# Changes to an antibody Fv against UDP-2-acetamido-2,6-dideoxy-beta-L-talose 4-dehydrogenase

The target was a bacterial UDP-2-acetamido-2,6-dideoxy-beta-L-talose 4-dehydrogenase.

Target sequence: MYSTYLSYLPSTDFSYPLLMNVDDRGSFTEFIKTPDRGQVSVNISKPGITKGNHWHHTKNEKFLVVSGKGVIRFRHVNDDEIIEYYVSGDKLEVVDIPVGYTHNIENLGDTDMVTIMWVNEMFDPNQPDTYFLEV

Starting Fv, with VH and VL each numbered sequentially: VH: QVQLKESGPGLVAPSQSLSITCTVSGFSLSNYKVNWVRQPPEKGLEWLGMIYSDGGTRYNSALKSRLSITKDNSKSQVFLKMNSLQTDDTARYYCAMGLGRRPFAYWGQGTLVTVSA VL: NIMMTQSPSSLAVSAGEKVTMSCKSSQSLQTNNPWAIPLAWYQQKPGQSPKLLIYWASNRASGVPDRFTGSGSGTDFTLTINSVQTEDLAVYYCHQFRRLSTFGGGTKLEIK

The predicted pose of the binder on its target:
Amino acid sequence: MYSTYLSYLPSTDFSYPLLMNVDDRGSFTEFIKTPDRGQVSVNISKPGITKGNHWHHTKNEKFLVVSGKGVIRFRHVNDDEIIEYYVSGDKLEVVDIPVGYTHNIENLGDTDMVTIMWVNEMFDPNQPDTYFLEV
Amino acid sequence: QVQLKESGPGLVAPSQSLSITCTVSGFSLSNYKVNWVRQPPEKGLEWLGMIYSDGGTRYNSALKSRLSITKDNSKSQVFLKMNSLQTDDTARYYCAMGLGRRPFAYWGQGTLVTVSA
Amino acid sequence: NIMMTQSPSSLAVSAGEKVTMSCKSSQSLQTNNPWAIPLAWYQQKPGQSPKLLIYWASNRASGVPDRFTGSGSGTDFTLTINSVQTEDLAVYYCHQFRRLSTFGGGTKLEIK
């Protein structure tokens, strides 16, 4: 009944701010969190920034670059072969990152790169499933 | 503007270790990756390895057992260590970085290291 | 590892002549995107550090004269200098940056 609930709010309650995690590399902002359909976040990377170098036991992810140009790199934690997808906002392409793959994303453009990130599980600060490993 | 400068020991005896420092300015090491490249006299360029902004490293597979790249973000310094030097490790050692679309757009002047008894 | 082979190892030409030099990779540098061919060319003049000339196979770096042209795809790449100048005396290196980094052996250009 969420859609019906919104219709009963005052017009001043139709928006809400998000907690942006901003630093000198850009930002990461959680947008939608669900118990059974995952979490969607917005990542902004400044030119030349690489983020990631981590993997998960149970989390799989989808990356969608919607503005800018970049590369998504990953490899299985037990393997040396690097898989790369070059992506841009000019041709929207979802990149699936399976469990057990360490991955990173690099902004290869001269402008901010905007990436929509989905993960199948919400972040649980009491049981984080994120392990550092360089690609 | 972006600058990189290497400093090293000049002369090193065989079987000893090499330590070279790359001092950077105009950007933050906490945000950008840095590469090491060497060039033996009258020979070509050889990539040695790199360090990511988060401290992760990758190495030339032929040299991996002898190489270590580290950094100190607060001092704007990247360090190359190479063990078990031989005379064919004599080279000019460069640090270099890309920016945005451009791979290795910025290079230091290089520092000559001679391995000789 | 991706090996890079350059040819010729050296050549000499007169000023004003057209020069082509070849770079071949042991594996395709073609990616899932046509704009993203991770190959670069560098110029190294005597006594100097390398200077980026061409990136992503065909894009000239800032300040590089338009007489320098990069081309190719897959495993075969070419650097062309349409009208060689005396200041183009250098060694030219190709560089793949798809998987780690590998340089070619270089092509030395001399001006007669």

All structures and effects on binding described here were computed, and it would take experiments to confirm them.

## Round 1: VH D54E + R102E

The pair VH D54E + R102E was predicted to be helpful relative to the starting design. In CDR-H2, VH D54 had hydrogen-bonded to target N53 and rested against target F132. Glutamate, with the same charge and one more methylene, preserved both interactions. VH position 102, in CDR-H3, had no lasting contact with the target as either arginine or glutamate. Elsewhere, VL N32 came to lie against target Y86.

These contacts did not clearly explain the gain, and neither change could be credited alone. Both were carried forward into the baseline, the best design so far.

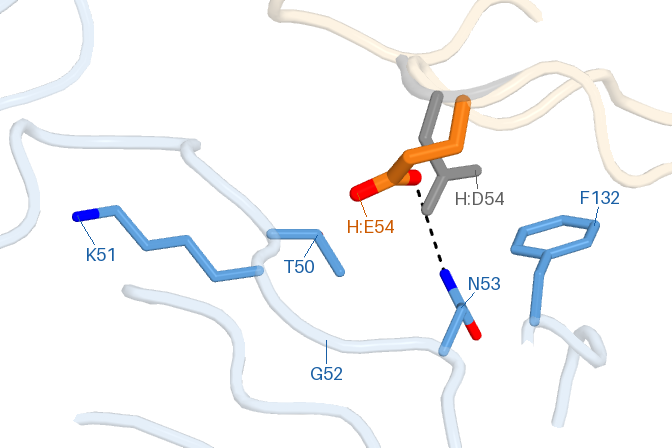
VH D54E near target N53 and F132, with the old side chain in gray, the new one in orange and target residues in blue. Only one of the repeated predictions is pictured each time, with dashes for its possible hydrogen bonds; the text goes by what most predictions agree on, which may be fewer bonds.

## Round 2: VH R101S

With VH R101S, the modelled interaction got stronger. The arginine, in CDR-H3, had lain along target loop residues G109 and D110, forming a salt bridge with D110 and a main-chain hydrogen bond with target L108. Serine gave up these two bonds but stayed against G109, and it hydrogen-bonded to D110 through both backbone and side chain.

A short hydroxyl side chain can hold a carboxylate close to the main chain, which may have suited this loop better than a long, flexible cation. The serine joined the baseline.

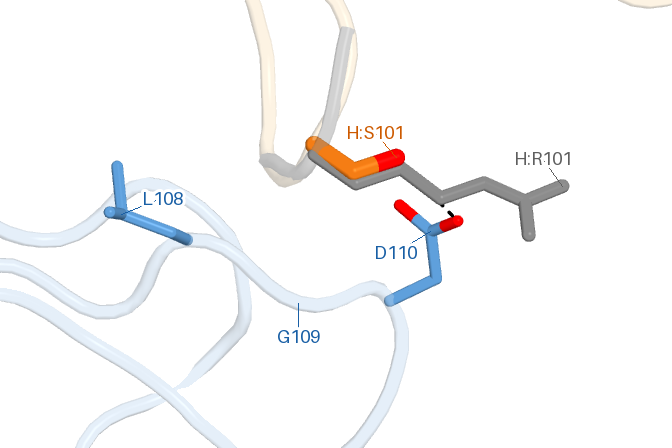
VH R101S beside target L108, G109 and D110.

## Round 3: VH E54I

VH E54I made the Fv more likely to bind, by the model. Isoleucine lost the glutamate's hydrogen bond to target N53, kept its contact with target F132 and added one with target E134. Farther away, VL W35 met target L108 and VL R99 settled against target I82 and E84. VH R58 lost its salt bridge with E134, but also escaped the like charge of target R75.

A hydrocarbon side chain plausibly suited the ring of F132 while removing a negative charge near E134, although the distant shifts may also have contributed. This design became the baseline.

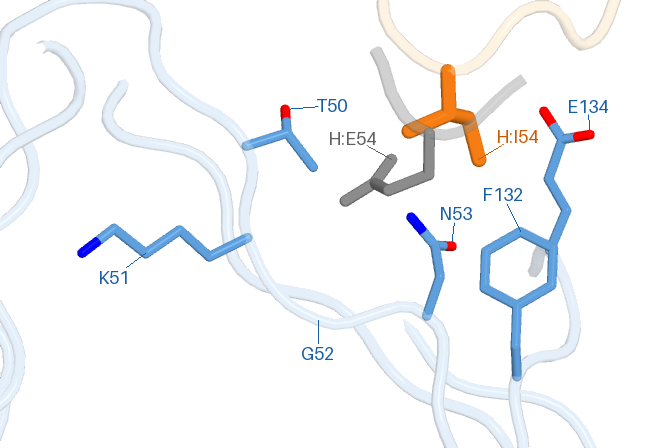
VH E54I with target N53, F132 and E134.

## Round 4: VH S101I

VH S101I was expected to hurt badly. Isoleucine lay against target L108 and G109 and made a main-chain hydrogen bond with L108, but the serine's bonds to target D110 disappeared. VL R98 also lost its salt bridge with target E84, and VL R99 lost touch with target I82 and E84.

The branched, nonpolar side chain could not replace the hydroxyl, and its bulk may have altered how the whole Fv sat. The baseline kept serine.

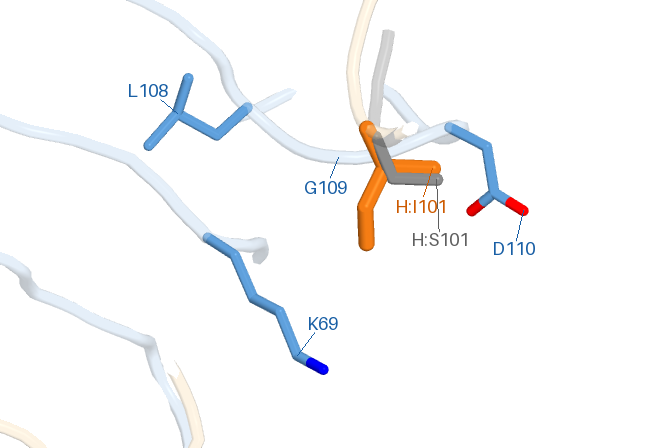
VH S101I among target K69, L108, G109 and D110.

## Round 5: VH S101G

The modelled interaction got weaker with VH S101G. Glycine made only a main-chain hydrogen bond with target L108, in place of serine's contacts with target G109 and D110. The backbone bond between VH L99 and target G48 was lost too, as was the contact of VL R99 with target E84.

Small size alone thus seemed insufficient. Taken together, the residues tried here suggested a preference for a compact side chain able to hydrogen-bond to D110. Serine was retained.

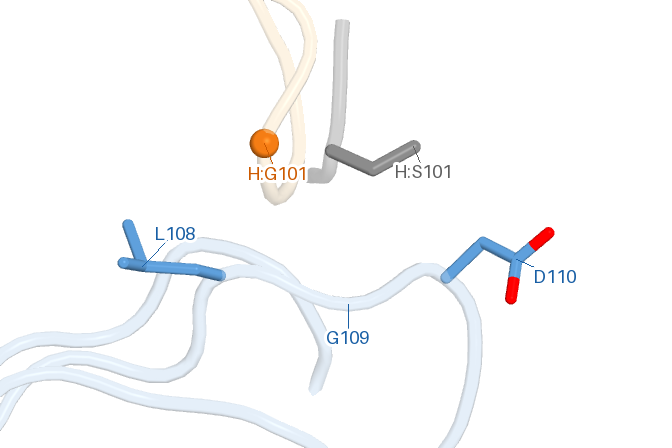
VH S101G next to target L108, G109 and D110.

## Round 6: VH R58Y

VH R58Y was predicted to be harmful. In the baseline, this CDR-H2 arginine hydrogen-bonded to the backbone of target V135, and tyrosine did the same, so the contacts left the result unexplained. Losing a positive charge near target E134 was one possible cause, even though the baseline had no salt bridge there. The change was dropped.

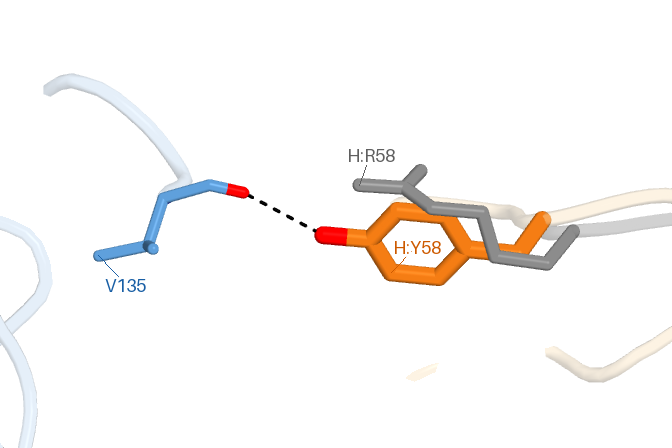
VH R58Y beside target V135.

## Round 7: VH Y52L

VH Y52L was expected to help. Tyrosine at this CDR-H2 position had only grazed target E134, and leucine did no more. The difference appeared at VH R58, which regained its salt bridge with E134.

The benefit may therefore have been indirect, with the smaller leucine leaving room for the charged pair to meet. It was added to the baseline.

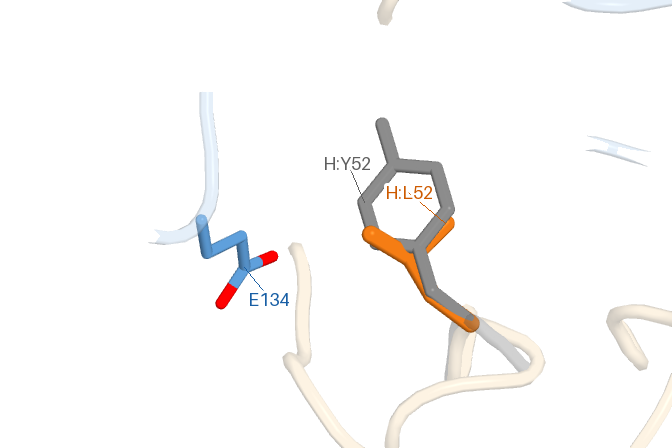
VH Y52L near target E134.

## Round 8: VL W56Q + R98K

By the model, VL W56Q + R98K left the Fv less likely to bind. VL W56, in CDR-L2, had rested on target Y86 and L108, whereas glutamine hydrogen-bonded to target K69. In CDR-L3, the salt bridge from VL R98 to target E84 gave way to a glancing contact from lysine. VL R99 also lost contact with E84, while VH S101 gained a main-chain bond with L108.

Because aromatic packing and an ion pair were lost together, this round could not separate their effects. Neither change was kept.

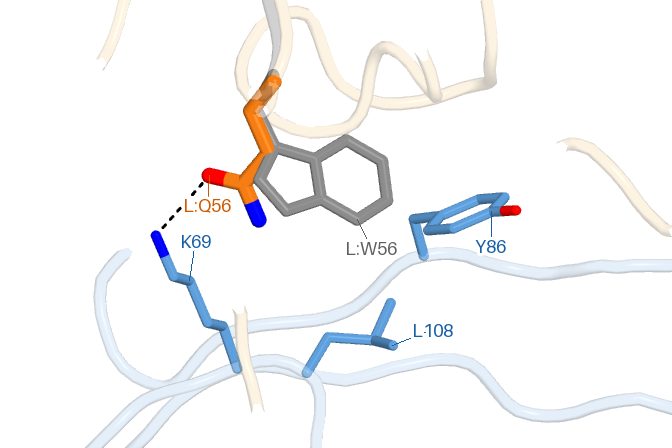
VL W56Q, one change of the pair, with target K69, Y86 and L108.

## Round 9: VL W56Q

On its own, VL W56Q was also predicted to be harmful. Glutamine again exchanged the contacts with target Y86 and L108 for a hydrogen bond to target K69. VL W35 lost L108 and picked up target S88, and VH S101 again bonded to the L108 backbone.

This change was therefore enough to weaken predicted binding without VL R98K. The new polar bonds apparently could not make up for a broad indole covering aromatic and aliphatic side chains. The baseline stood.

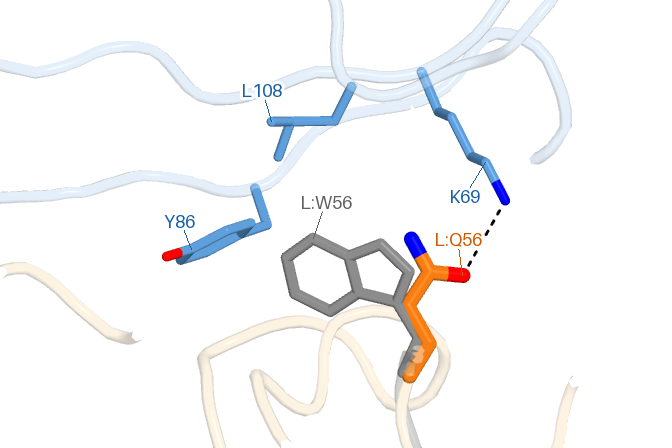
VL W56Q as a single change, with target K69, Y86 and L108.

## Round 10: VL W35D

VL W35D weakened the modelled interaction. The CDR-L1 tryptophan had spanned target K69, Y86 and L108, but aspartate found no stable partner. VL N33 lost its hydrogen bond to the Y86 backbone, VL R98 its salt bridge with target E84, and VL R99 its contact with target I82.

No salt bridge formed between the aspartate and K69. This patch seemed to favor a large nonpolar surface, which may also have steadied the other VL contacts. Tryptophan stayed.

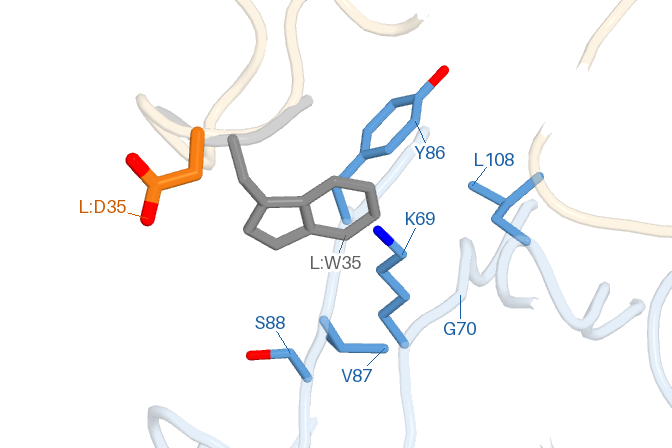
VL W35D facing target K69, Y86, S88 and L108.

## Round 11: VH G100L

VH G100L made the Fv much less likely to bind, according to the model. The CDR-H3 glycine had sat lightly against target P47 and G48 and the stretch from target N107 to D110. Leucine made firmer contact with P47 and D110, but VH S101 lost its hydrogen bonds to D110 and VH Y32 parted from target I49.

The glycine's faint contacts probably marked a narrow space, where a bulky side chain would push its neighbors out of position. Leucine was not carried forward.

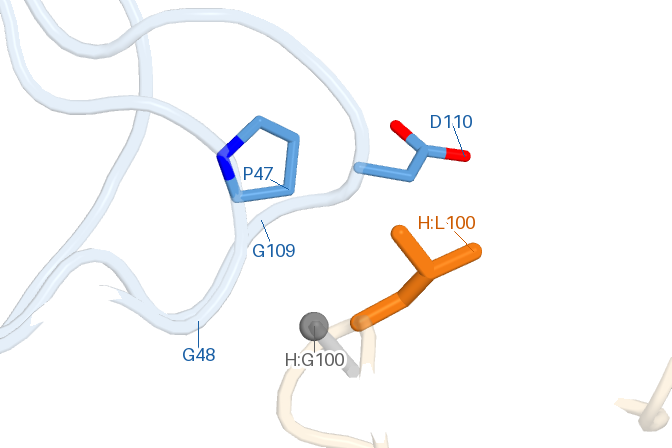
VH G100L amid target P47, G48, G109 and D110.

## Round 12: VL R98N

VL R98N was predicted to be harmless, with no clear gain either. Asparagine gave up the salt bridge with target E84 and merely brushed that residue and target Y86.

The salt bridge thus appeared dispensable, perhaps because the attraction within an ion pair can be largely offset by the cost of shedding water. With no advantage from the change, the baseline kept arginine.

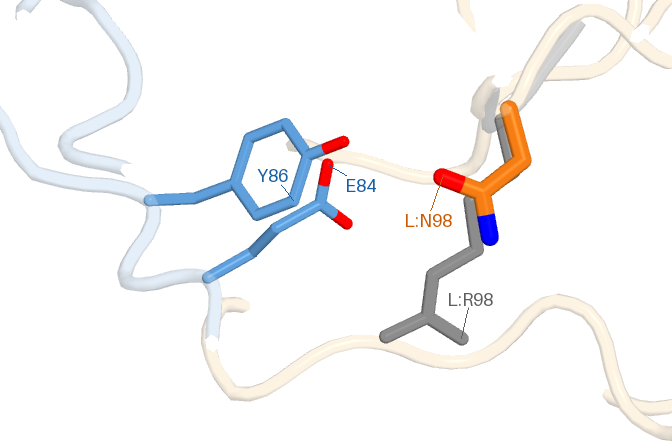
VL R98N near target E84 and Y86.

## Round 13: VH Y32S

VH Y32S was expected to hurt. The CDR-H1 tyrosine had hydrogen-bonded to the backbone of target P47 and lain across target G48 and I49. Serine made no persistent contact, and VH N31 lost touch with target R25, although VH S101 gained a main-chain bond with target L108.

Serine still offered a hydroxyl, but presumably lacked the reach to deliver it and the ring surface to cover the strand. The tyrosine remained.

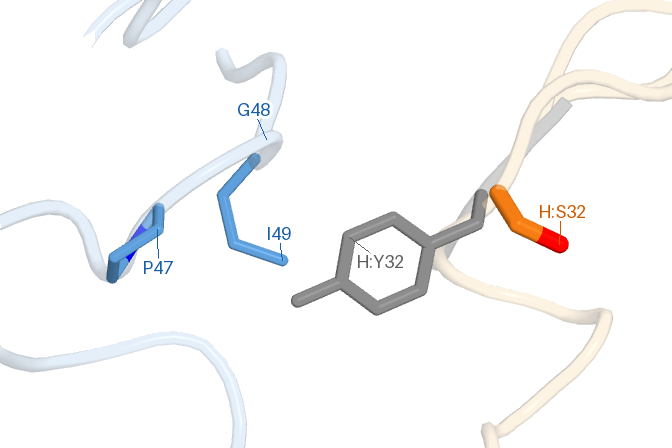
VH Y32S alongside target P47, G48 and I49.

## Round 14: VL W56V

The modelled interaction got far weaker with VL W56V. Valine lost the tryptophan's contacts with target Y86 and L108 and formed no lasting replacement. VH S101 left target G109 and D110 to hydrogen-bond with the L108 backbone, and VL W35 gained a contact with target S88.

Since both valine and glutamine fell short, the position seemed to need the size and shape of the ring, beyond simple hydrophobicity. The added disruption at D110 may explain why valine cost more. The baseline was unchanged.

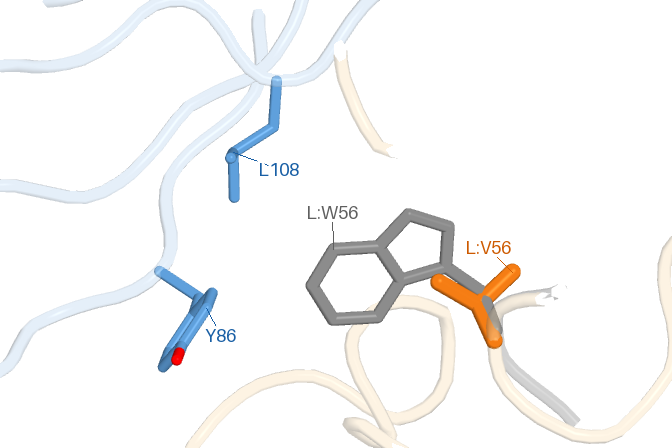
VL W56V opposite target Y86 and L108.

## The final design: VH Y52L + D54I + R101S + R102E

The best design was the baseline established in round 7, which the model rated far more likely to bind than the starting Fv. Its interface was predicted with confidence, and its VL sequence was unaltered.

Final sequence: VH: QVQLKESGPGLVAPSQSLSITCTVSGFSLSNYKVNWVRQPPEKGLEWLGMILSIGGTRYNSALKSRLSITKDNSKSQVFLKMNSLQTDDTARYYCAMGLGSEPFAYWGQGTLVTVSA VL: NIMMTQSPSSLAVSAGEKVTMSCKSSQSLQTNNPWAIPLAWYQQKPGQSPKLLIYWASNRASGVPDRFTGSGSGTDFTLTINSVQTEDLAVYYCHQFRRLSTFGGGTKLEIK

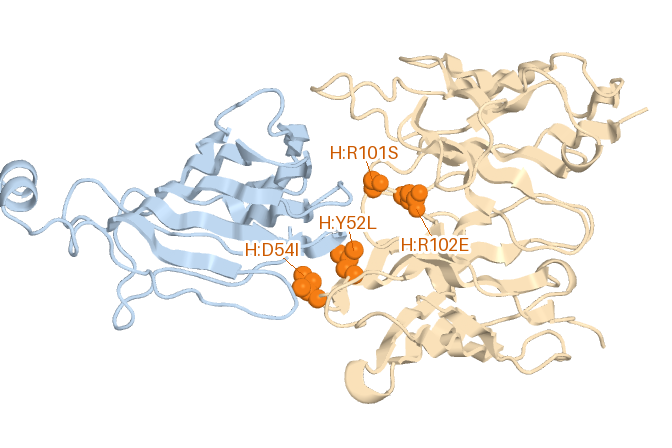
The whole final complex, with the target in pale blue, the Fv in pale orange and side chains that differ from the start as orange spheres.

## What the predictions favored

In VL, the predictions favored large aromatic side chains at positions 35 and 56, covering target Y86 and L108. VL N32 and N33 added hydrogen bonds to the Y86 backbone, though neither was varied. The salt bridge from VL R98 could be given up for asparagine at little predicted cost.

In VH, they favored tyrosine at 32 against target P47 to I49, glycine at 100 where space appeared tight, and a small hydrogen-bonding serine at 101 for target D110. Near target F132 and E134, they preferred aliphatic residues at VH 52 and 54, with arginine at VH 58. The value of VH E102 was never tested separately.

The changes they disfavored most were a bulky aliphatic residue at VH 100 or 101 and valine at VL 56. Smaller but clear penalties came from removing the VH S101 side chain, replacing VH R58 with tyrosine, or trading the rings of VH Y32, VL W35 or VL W56 for smaller polar side chains.